Client: My target is the preprotein translocase subunit SecA from Legionellaceae: MNDELDSKKMNEMDILRLFYDEMVAQGVTREQVFLSIEEEAAAKLSQKIKAPVSVEDAQKLADICIANEWLERTTADPNYKYLSLTENGLQIVLVNQYT

My starting design is an antibody Fv, numbered sequentially along each chain: VH: QVQLVQSGAEVKKPGASVKVSCKASGYTFLLYVMHWVRQAPGQGLEWMGRILLSVGVTKYAPRLQDRVTMTRDTSTSTVYMELSSLRSEDTAVYYCARENDASLKYWGQGTTVTVSS VL: DVVMTQSPLSLPVTLGQPASISCKSSQSLVFPNGKSSLNWFQQRPGQSPRRLIYWASNRASGVPDRFSGSGSGTDFTLKISRVEAEDVGVYYCMQNLPESSTFGQGTRLEIK

Structure prediction before any mutation:
Amino acid sequence: MNDELDSKKMNEMDILRLFYDEMVAQGVTREQVFLSIEEEAAAKLSQKIKAPVSVEDAQKLADICIANEWLERTTADPNYKYLSLTENGLQIVLVNQYT
Amino acid sequence: QVQLVQSGAEVKKPGASVKVSCKASGYTFLLYVMHWVRQAPGQGLEWMGRILLSVGVTKYAPRLQDRVTMTRDTSTSTVYMELSSLRSEDTAVYYCARENDASLKYWGQGTTVTVSS
Amino acid sequence: DVVMTQSPLSLPVTLGQPASISCKSSQSLVFPNGKSSLNWFQQRPGQSPRRLIYWASNRASGVPDRFSGSGSGTDFTLKISRVEAEDVGVYYCMQNLPESSTFGQGTRLEIK
Repeated sequence: MNDELDSKKMNEMDILRLFYDEMVAQGVTREQVFLSIEEEAAAKLSQKIKAPVSVEDAQKLADICIANEWLERTTADPNYKYLSLTENGLQIVLVNQYT
Repeated sequence: QVQLVQSGAEVKKPGASVKVSCKASGYTFLLYVMHWVRQAPGQGLEWMGRILLSVGVTKYAPRLQDRVTMTRDTSTSTVYMELSSLRSEDTAVYYCARENDASLKYWGQGTTVTVSS
Repeated sequence: DVVMTQSPLSLPVTLGQPASISCKSSQSLVFPNGKSSLNWFQQRPGQSPRRLIYWASNRASGVPDRFSGSGSGTDFTLKISRVEAEDVGVYYCMQNLPESSTFGQGTRLEIK
């Protein structure tokens, strides 16, 4: 591993951008994007940050996003299926992208 | 308080174009999707399309996609709908509507466009 | 394209009696989380449309509780438990999928 990778690590913003990128790809509101933070999401994250991403690490960041009310669960189950970006989460992504 | 204020009534000849504006205020403009919906006299509502305001990505109704263009100006919080090659059947009231809860929560006052020779 | 079919198109109702409007979709409106993207609007004479119901069954803020929505997938119903004079107008269902949105034809509610 390159030593420069230690200074760049995945954070909760990378999780939120998965949802935003899907919004843009489909041309829909945040409220029509439902993503599961499971193996497919971890693979997409790995591609974007150019480093290995475990499902467990992605889910830990999703927990932070949920606790901050940037993501929400859309079913009754306490799992990582069908999460959705909140209005506050979208605001965080937009501020981060434009500055 | 959320407000959507549309431009005034227009009278056009067949073959011309019309550009209707919808100025948004009272909220963060980029967070939302704006729809355009029209209603011909005595007729039902017809969805024309939508625009994702953060990046300007659009989807149009298949019947109109050859003639409709939706744009926005983020500096003035204004959304535009342009309809080209106008026909008499394009005579209608045109509404902008902001999406919330995957639904159309806030509606503009409507803009009457009359297409007549 | 998704076709939305409303019935009846004309609905005369006696004041204080219930009313029921059907909306059927040519395609399923279900999202992966089990919610259906079906909306109901009311348009009073001379006014812009007003949102009543979203996600098939959620009543919008400020809408009286005599209005309710139900259904999932392709078959949906708007009910008014007791019709009042102010309920006169045209009612539309609308689907909102990523590919496009479409309205039903409208149901004109009148007091007989």

How does it sit?

Consultant: Every structure and binding effect here is computed, not measured. Heavy Leu31 rests against target Glu87, Leu90 and Gln91, heavy Leu52 covers target Met23, Val24 and Gly27, and heavy Val33 and Glu99 meet target Thr29. Light Phe31, Asn33 and Trp55 gather around target Phe34.

Client: What happens with heavy Leu52Trp and light Asn33Arg?

Consultant: Predicted binding is greatly reduced. The candidate cannot be placed reliably, so its contacts are unknown. The larger side chains may crowd their sites, or cost light Asn33's hydrogen bond to target Thr74.

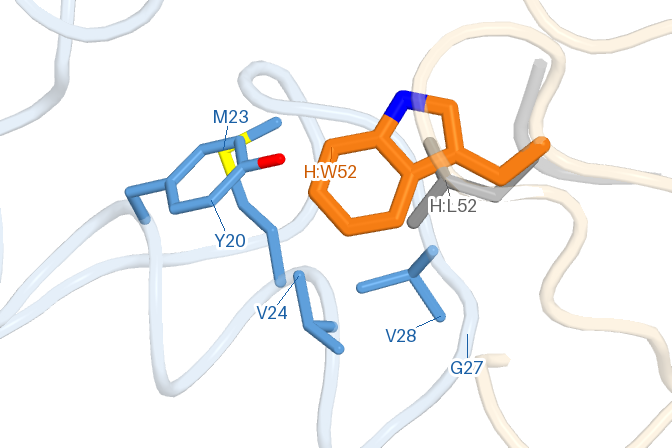
Heavy Leu52Trp, with the old side chain gray, the new one orange, and target residues including Met23, Val24 and Gly27 blue. Throughout, dashed lines are the polar contacts of just the one model drawn; the text follows the consensus of the predictions, so the two can differ.

Client: And heavy Val33Thr with light Pro32Leu?

Consultant: This is expected to be a weaker binder. Leucine keeps proline's contact with target Tyr82, but the more polar threonine only grazes target Thr29, where valine packed. Heavy Ser54 also loses its hydrogen bond to target Tyr20.

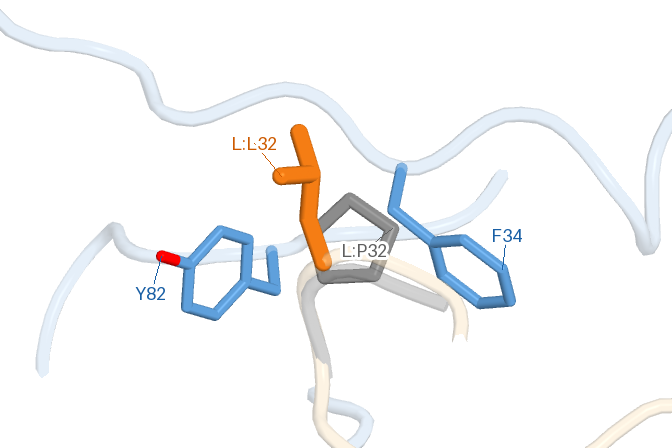
Light Pro32Leu beside target Phe34 and Tyr82.

Client: What about light Asn33Tyr and Pro98Tyr?

Consultant: The pair is predicted to be very damaging. Asparagine lay against target Phe34 and Tyr82, and proline against target Val28. Two aromatic rings may not fit there, though the new pose is too uncertain to tell.

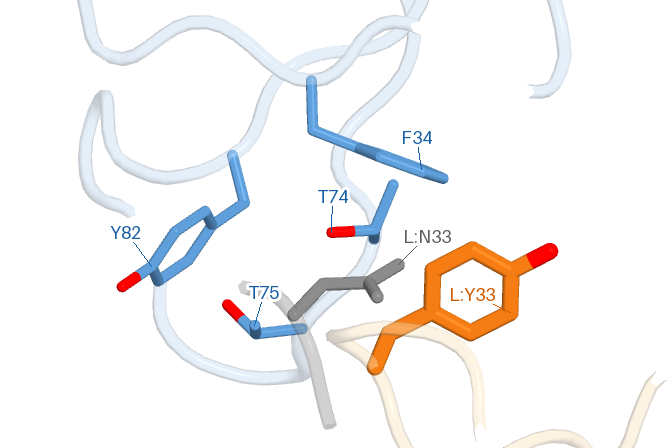
Light Asn33Tyr with target Phe34, Thr74 and Tyr82.

Client: Heavy Ser54Arg with light Phe31Tyr?

Consultant: That candidate is predicted to bind much worse. Arginine trades serine's hydrogen bond to target Tyr20 for bonds to target Gln97 and Tyr98, with extra packing. Tyrosine keeps phenylalanine's contacts and adds a bond to target Gln32. These richer contacts do not explain the result.

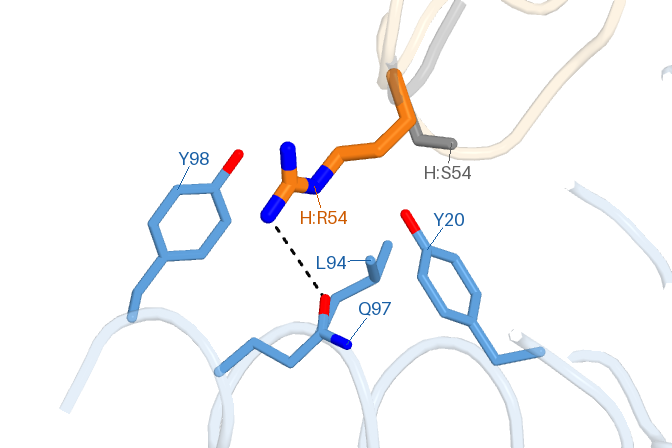
Heavy Ser54Arg among target Tyr20, Leu94, Gln97 and Tyr98.

Client: How do heavy Leu30Tyr and light Phe31Asn fare?

Consultant: They are predicted to weaken binding. Tyrosine settles against target Leu94, which leucine hardly reached, but asparagine gives up phenylalanine's packing on target Gln32. Light Trp55 also leaves target Phe34, so the losses may outweigh the gain.

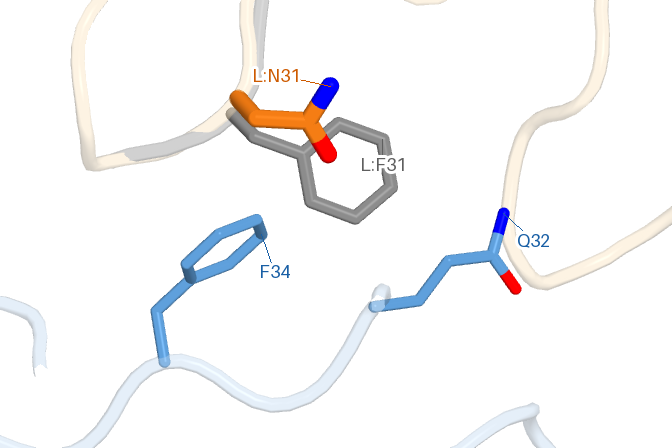
Light Phe31Asn beside target Gln32 and Phe34.

Client: Heavy Tyr32Val and Arg50Phe?

Consultant: Predicted binding is sharply reduced. No dependable pose emerges, but neither new side chain can make the old hydrogen bonds, from tyrosine to target Glu87 and from arginine to the backbone of target Gly27.

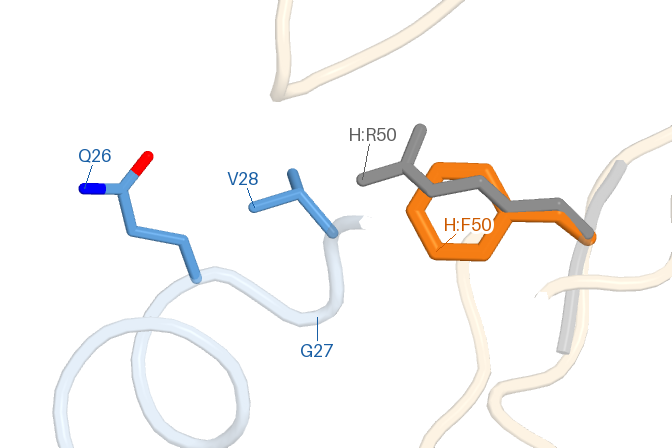
Heavy Arg50Phe, overlaid on the earlier design's pose, near target Gln26, Gly27 and Val28.

Client: What of heavy Glu99Arg with light Phe31Thr?

Consultant: This is expected to be a far weaker binder, and its placement is uncertain. Reversing the charge beside target Thr29 could be responsible, as could removing the ring that lay on target Gln32 and Phe34.

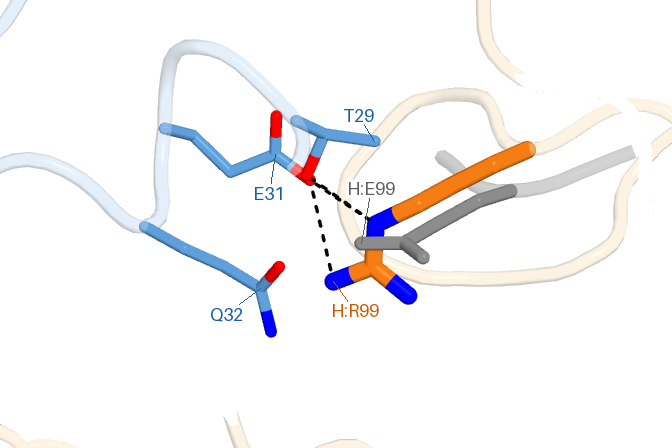
Heavy Glu99Arg with target Thr29, Glu31 and Gln32.

Client: And heavy Val33Ile with heavy Asn100Gly?

Consultant: Predicted binding is improved, and this candidate replaces the start as the working design. Isoleucine keeps valine's contact with target Thr29 and extends to target Val28, while glycine, like asparagine, only brushes target Glu31. Target Gln32 also gains a hydrogen bond from light Ser37 and packing from light Trp55. The longer hydrophobic side chain plausibly helps, but the two changes cannot be separated.

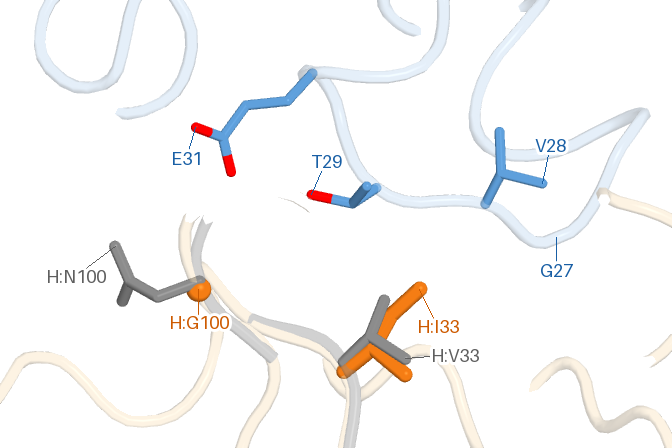
Heavy Val33Ile and Asn100Gly with target Val28, Thr29 and Glu31.

Client: From there, heavy Ile33Ser and light Phe31Asn?

Consultant: The candidate is predicted to bind worse than the working design. Serine loses target Val28 and scarcely reaches target Thr29, while asparagine again lets go of target Gln32. Small polar groups seem to leave these surfaces poorly covered.

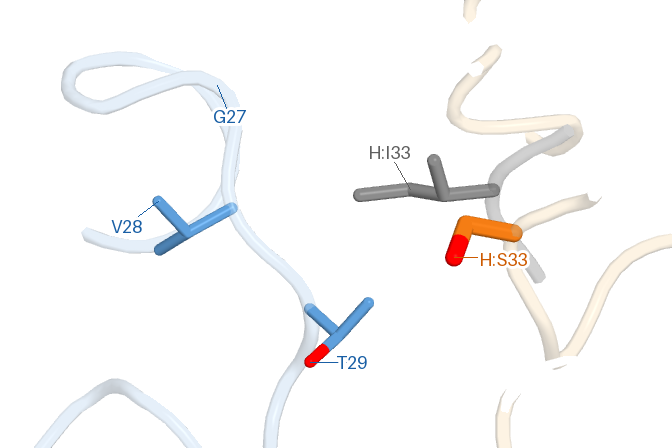
Heavy Ile33Ser beside target Gly27, Val28 and Thr29.

Client: Heavy Glu99Ser with light Asn33Trp?

Consultant: Together they are predicted to be damaging. Serine retains little of glutamate's packing on target Thr29. Tryptophan still meets target Phe34 and Tyr82 but lacks asparagine's hydrogen bond to target Thr74. Light Phe31 and Trp55 both lose target Phe34, perhaps displaced by the bulky ring.

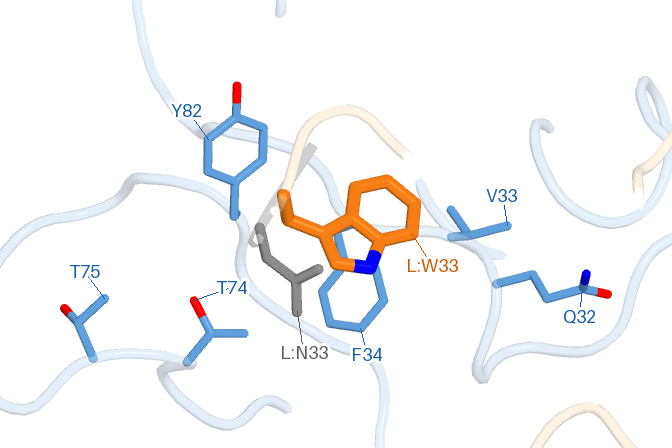
Light Asn33Trp among target Phe34, Thr74 and Tyr82.

Client: How about heavy Ala102Asn and light Trp55Tyr?

Consultant: They are predicted to weaken binding greatly. Asparagine keeps alanine's backbone hydrogen bond to target Glu31 but not its packing on target Gln32. Tyrosine merely skims target Glu31, whereas tryptophan's broader ring spanned target Gln32 and Phe34. The hydrogen bonds from light Asn33 and Ser37 disappear too.

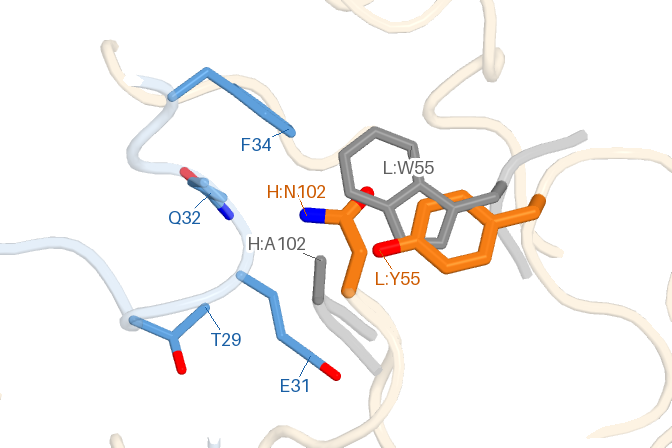
Heavy Ala102Asn and light Trp55Tyr with target Glu31, Gln32 and Phe34.

Client: And heavy Ala102Ser with light Phe31Leu?

Consultant: Predicted binding is reduced. Serine hydrogen-bonds to target Gln32 where alanine packed, and leucine holds target Phe34 but releases Gln32. Light Asn33 and Ser37 again lose their bonds, which the new one apparently cannot offset.

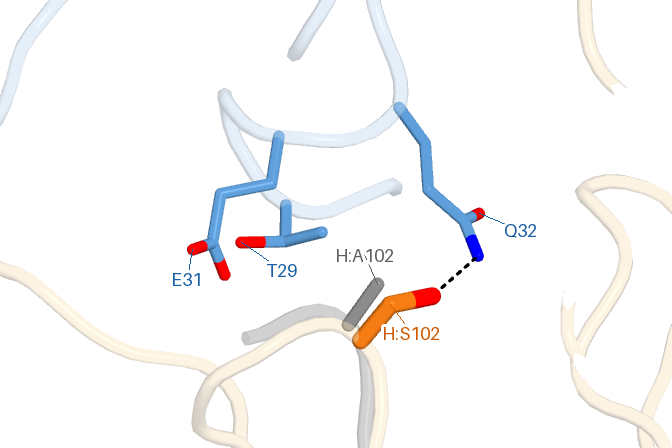
Heavy Ala102Ser near target Thr29, Glu31 and Gln32.

Client: Heavy Leu30Phe and Leu31Val?

Consultant: This candidate is predicted to bind far worse, with no trustworthy pose. Heavy Leu30 had only a glancing contact with target Leu94, but heavy Leu31 lay along the target helix at Glu87, Leu90 and Gln91. Valine may be too short there, or phenylalanine too bulky next door.

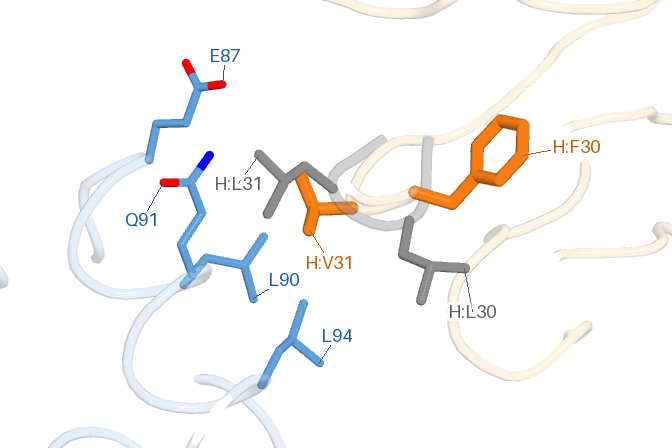
Heavy Leu30Phe and Leu31Val with target Glu87, Leu90, Gln91 and Leu94.

Client: What do heavy Leu31His and Arg50His do?

Consultant: They are predicted to be severely damaging. Heavy His31 keeps leucine's packing and adds hydrogen bonds to target Glu87 and Gln91, while heavy His50 preserves arginine's bond to target Gly27. The contacts leave this outcome unexplained.

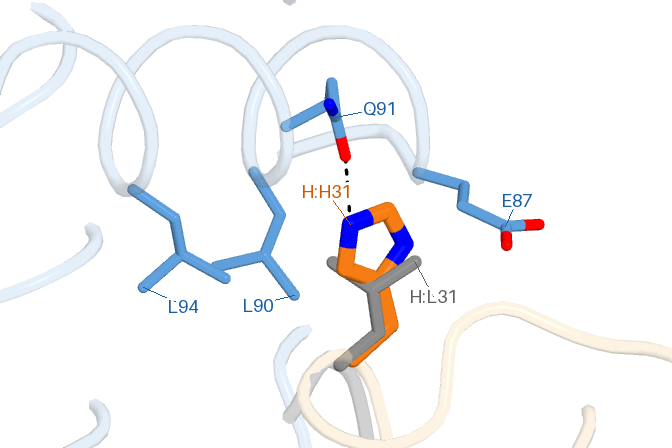
Heavy Leu31His beside target Glu87, Leu90 and Gln91.

Client: Heavy Val57Thr with light Phe31Tyr?

Consultant: That is expected to be a weaker binder. Threonine, like valine, stays at the fringe near target Gly27. Tyrosine adds a hydrogen bond to target Gln32 while light Ser37 loses its own, so the added hydroxyl may just compete for the same partner.

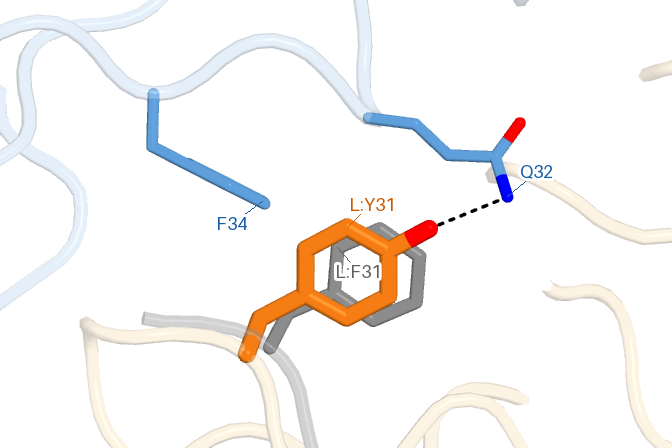
Light Phe31Tyr with target Gln32 and Phe34.

Client: And heavy Ile33Leu with light Ser36Asn?

Consultant: The pair is predicted to strengthen binding, and both changes enter the working design. Leucine covers target Val28 and Thr29 as isoleucine did, and light position 36 makes no lasting target contact before or after. Leucine's branching may fit better, but the contacts do not reveal which change helps.

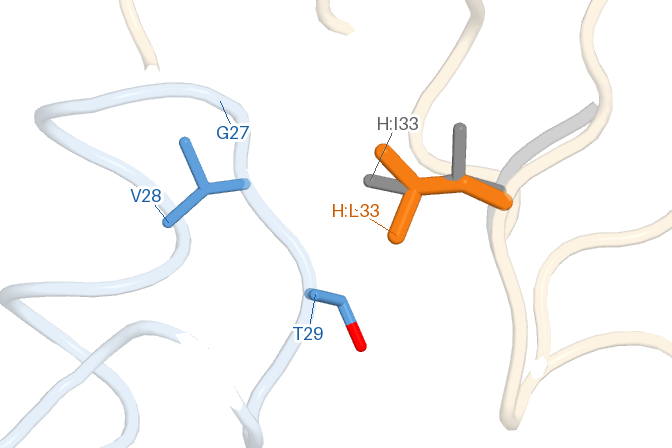
Heavy Ile33Leu beside target Gly27, Val28 and Thr29.

Client: What about heavy Glu99Gly and light Asn33Gln?

Consultant: Predicted binding is reduced. Glycine forfeits most of glutamate's contact with target Thr29. Glutamine stays against target Phe34 and Tyr82 but misses the bond to target Thr74, perhaps because its amide sits one carbon farther out.

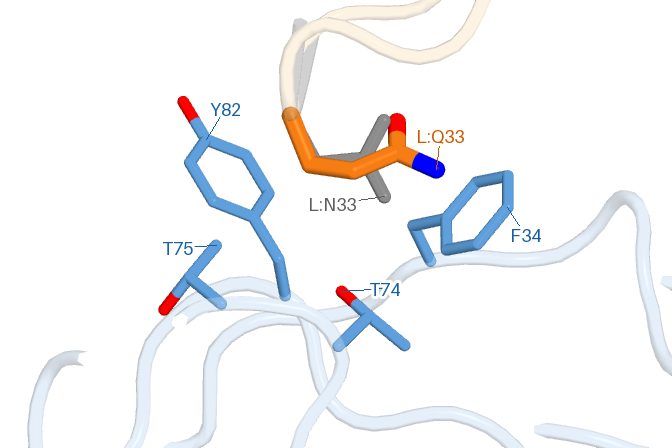
Light Asn33Gln among target Phe34, Thr74 and Tyr82.

Client: Which design comes out best overall?

Consultant: The one carrying heavy Val33Leu, heavy Asn100Gly and light Ser36Asn. Its interface is modelled with confidence, and it is predicted to bind far better than the start: VH: QVQLVQSGAEVKKPGASVKVSCKASGYTFLLYLMHWVRQAPGQGLEWMGRILLSVGVTKYAPRLQDRVTMTRDTSTSTVYMELSSLRSEDTAVYYCAREGDASLKYWGQGTTVTVSS VL: DVVMTQSPLSLPVTLGQPASISCKSSQSLVFPNGKNSLNWFQQRPGQSPRRLIYWASNRASGVPDRFSGSGSGTDFTLKISRVEAEDVGVYYCMQNLPESSTFGQGTRLEIK

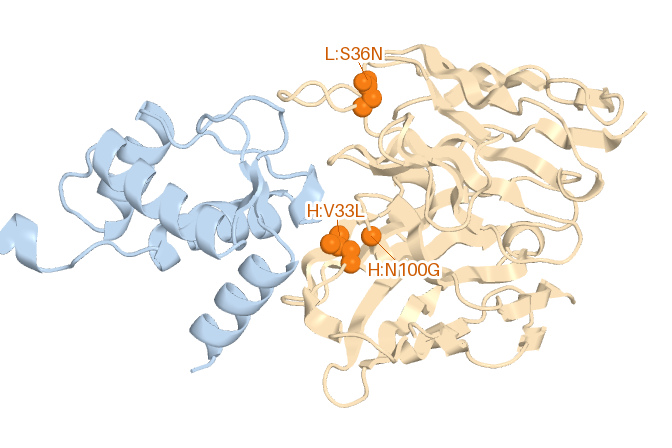
The whole final complex, with the target pale blue, the binder pale orange, and side chains that differ from the start as orange spheres.

Client: So what does this target want from a binder?

Consultant: Since the changes come in pairs, single-position preferences are inferences. The predictions favor leucine or isoleucine at heavy 33, covering target Val28 and Thr29, with heavy Glu99 alongside. They favor light Phe31 and Trp55 over target Gln32 and Phe34, a small alanine at heavy 102, and leucine at heavy 31 against the helix around target Leu90. They also favor keeping heavy Leu52 on target Met23 and Val24, along with the hydrogen bonds from heavy Tyr32, Arg50 and Ser54 and light Asn33 and Ser37.

They disfavor small polar residues at heavy 33, anything longer than asparagine at light 33, and shortening or reversing the charge of heavy Glu99. Extra hydrogen bonds are no guarantee, since several candidates gain them and are still predicted to bind worse.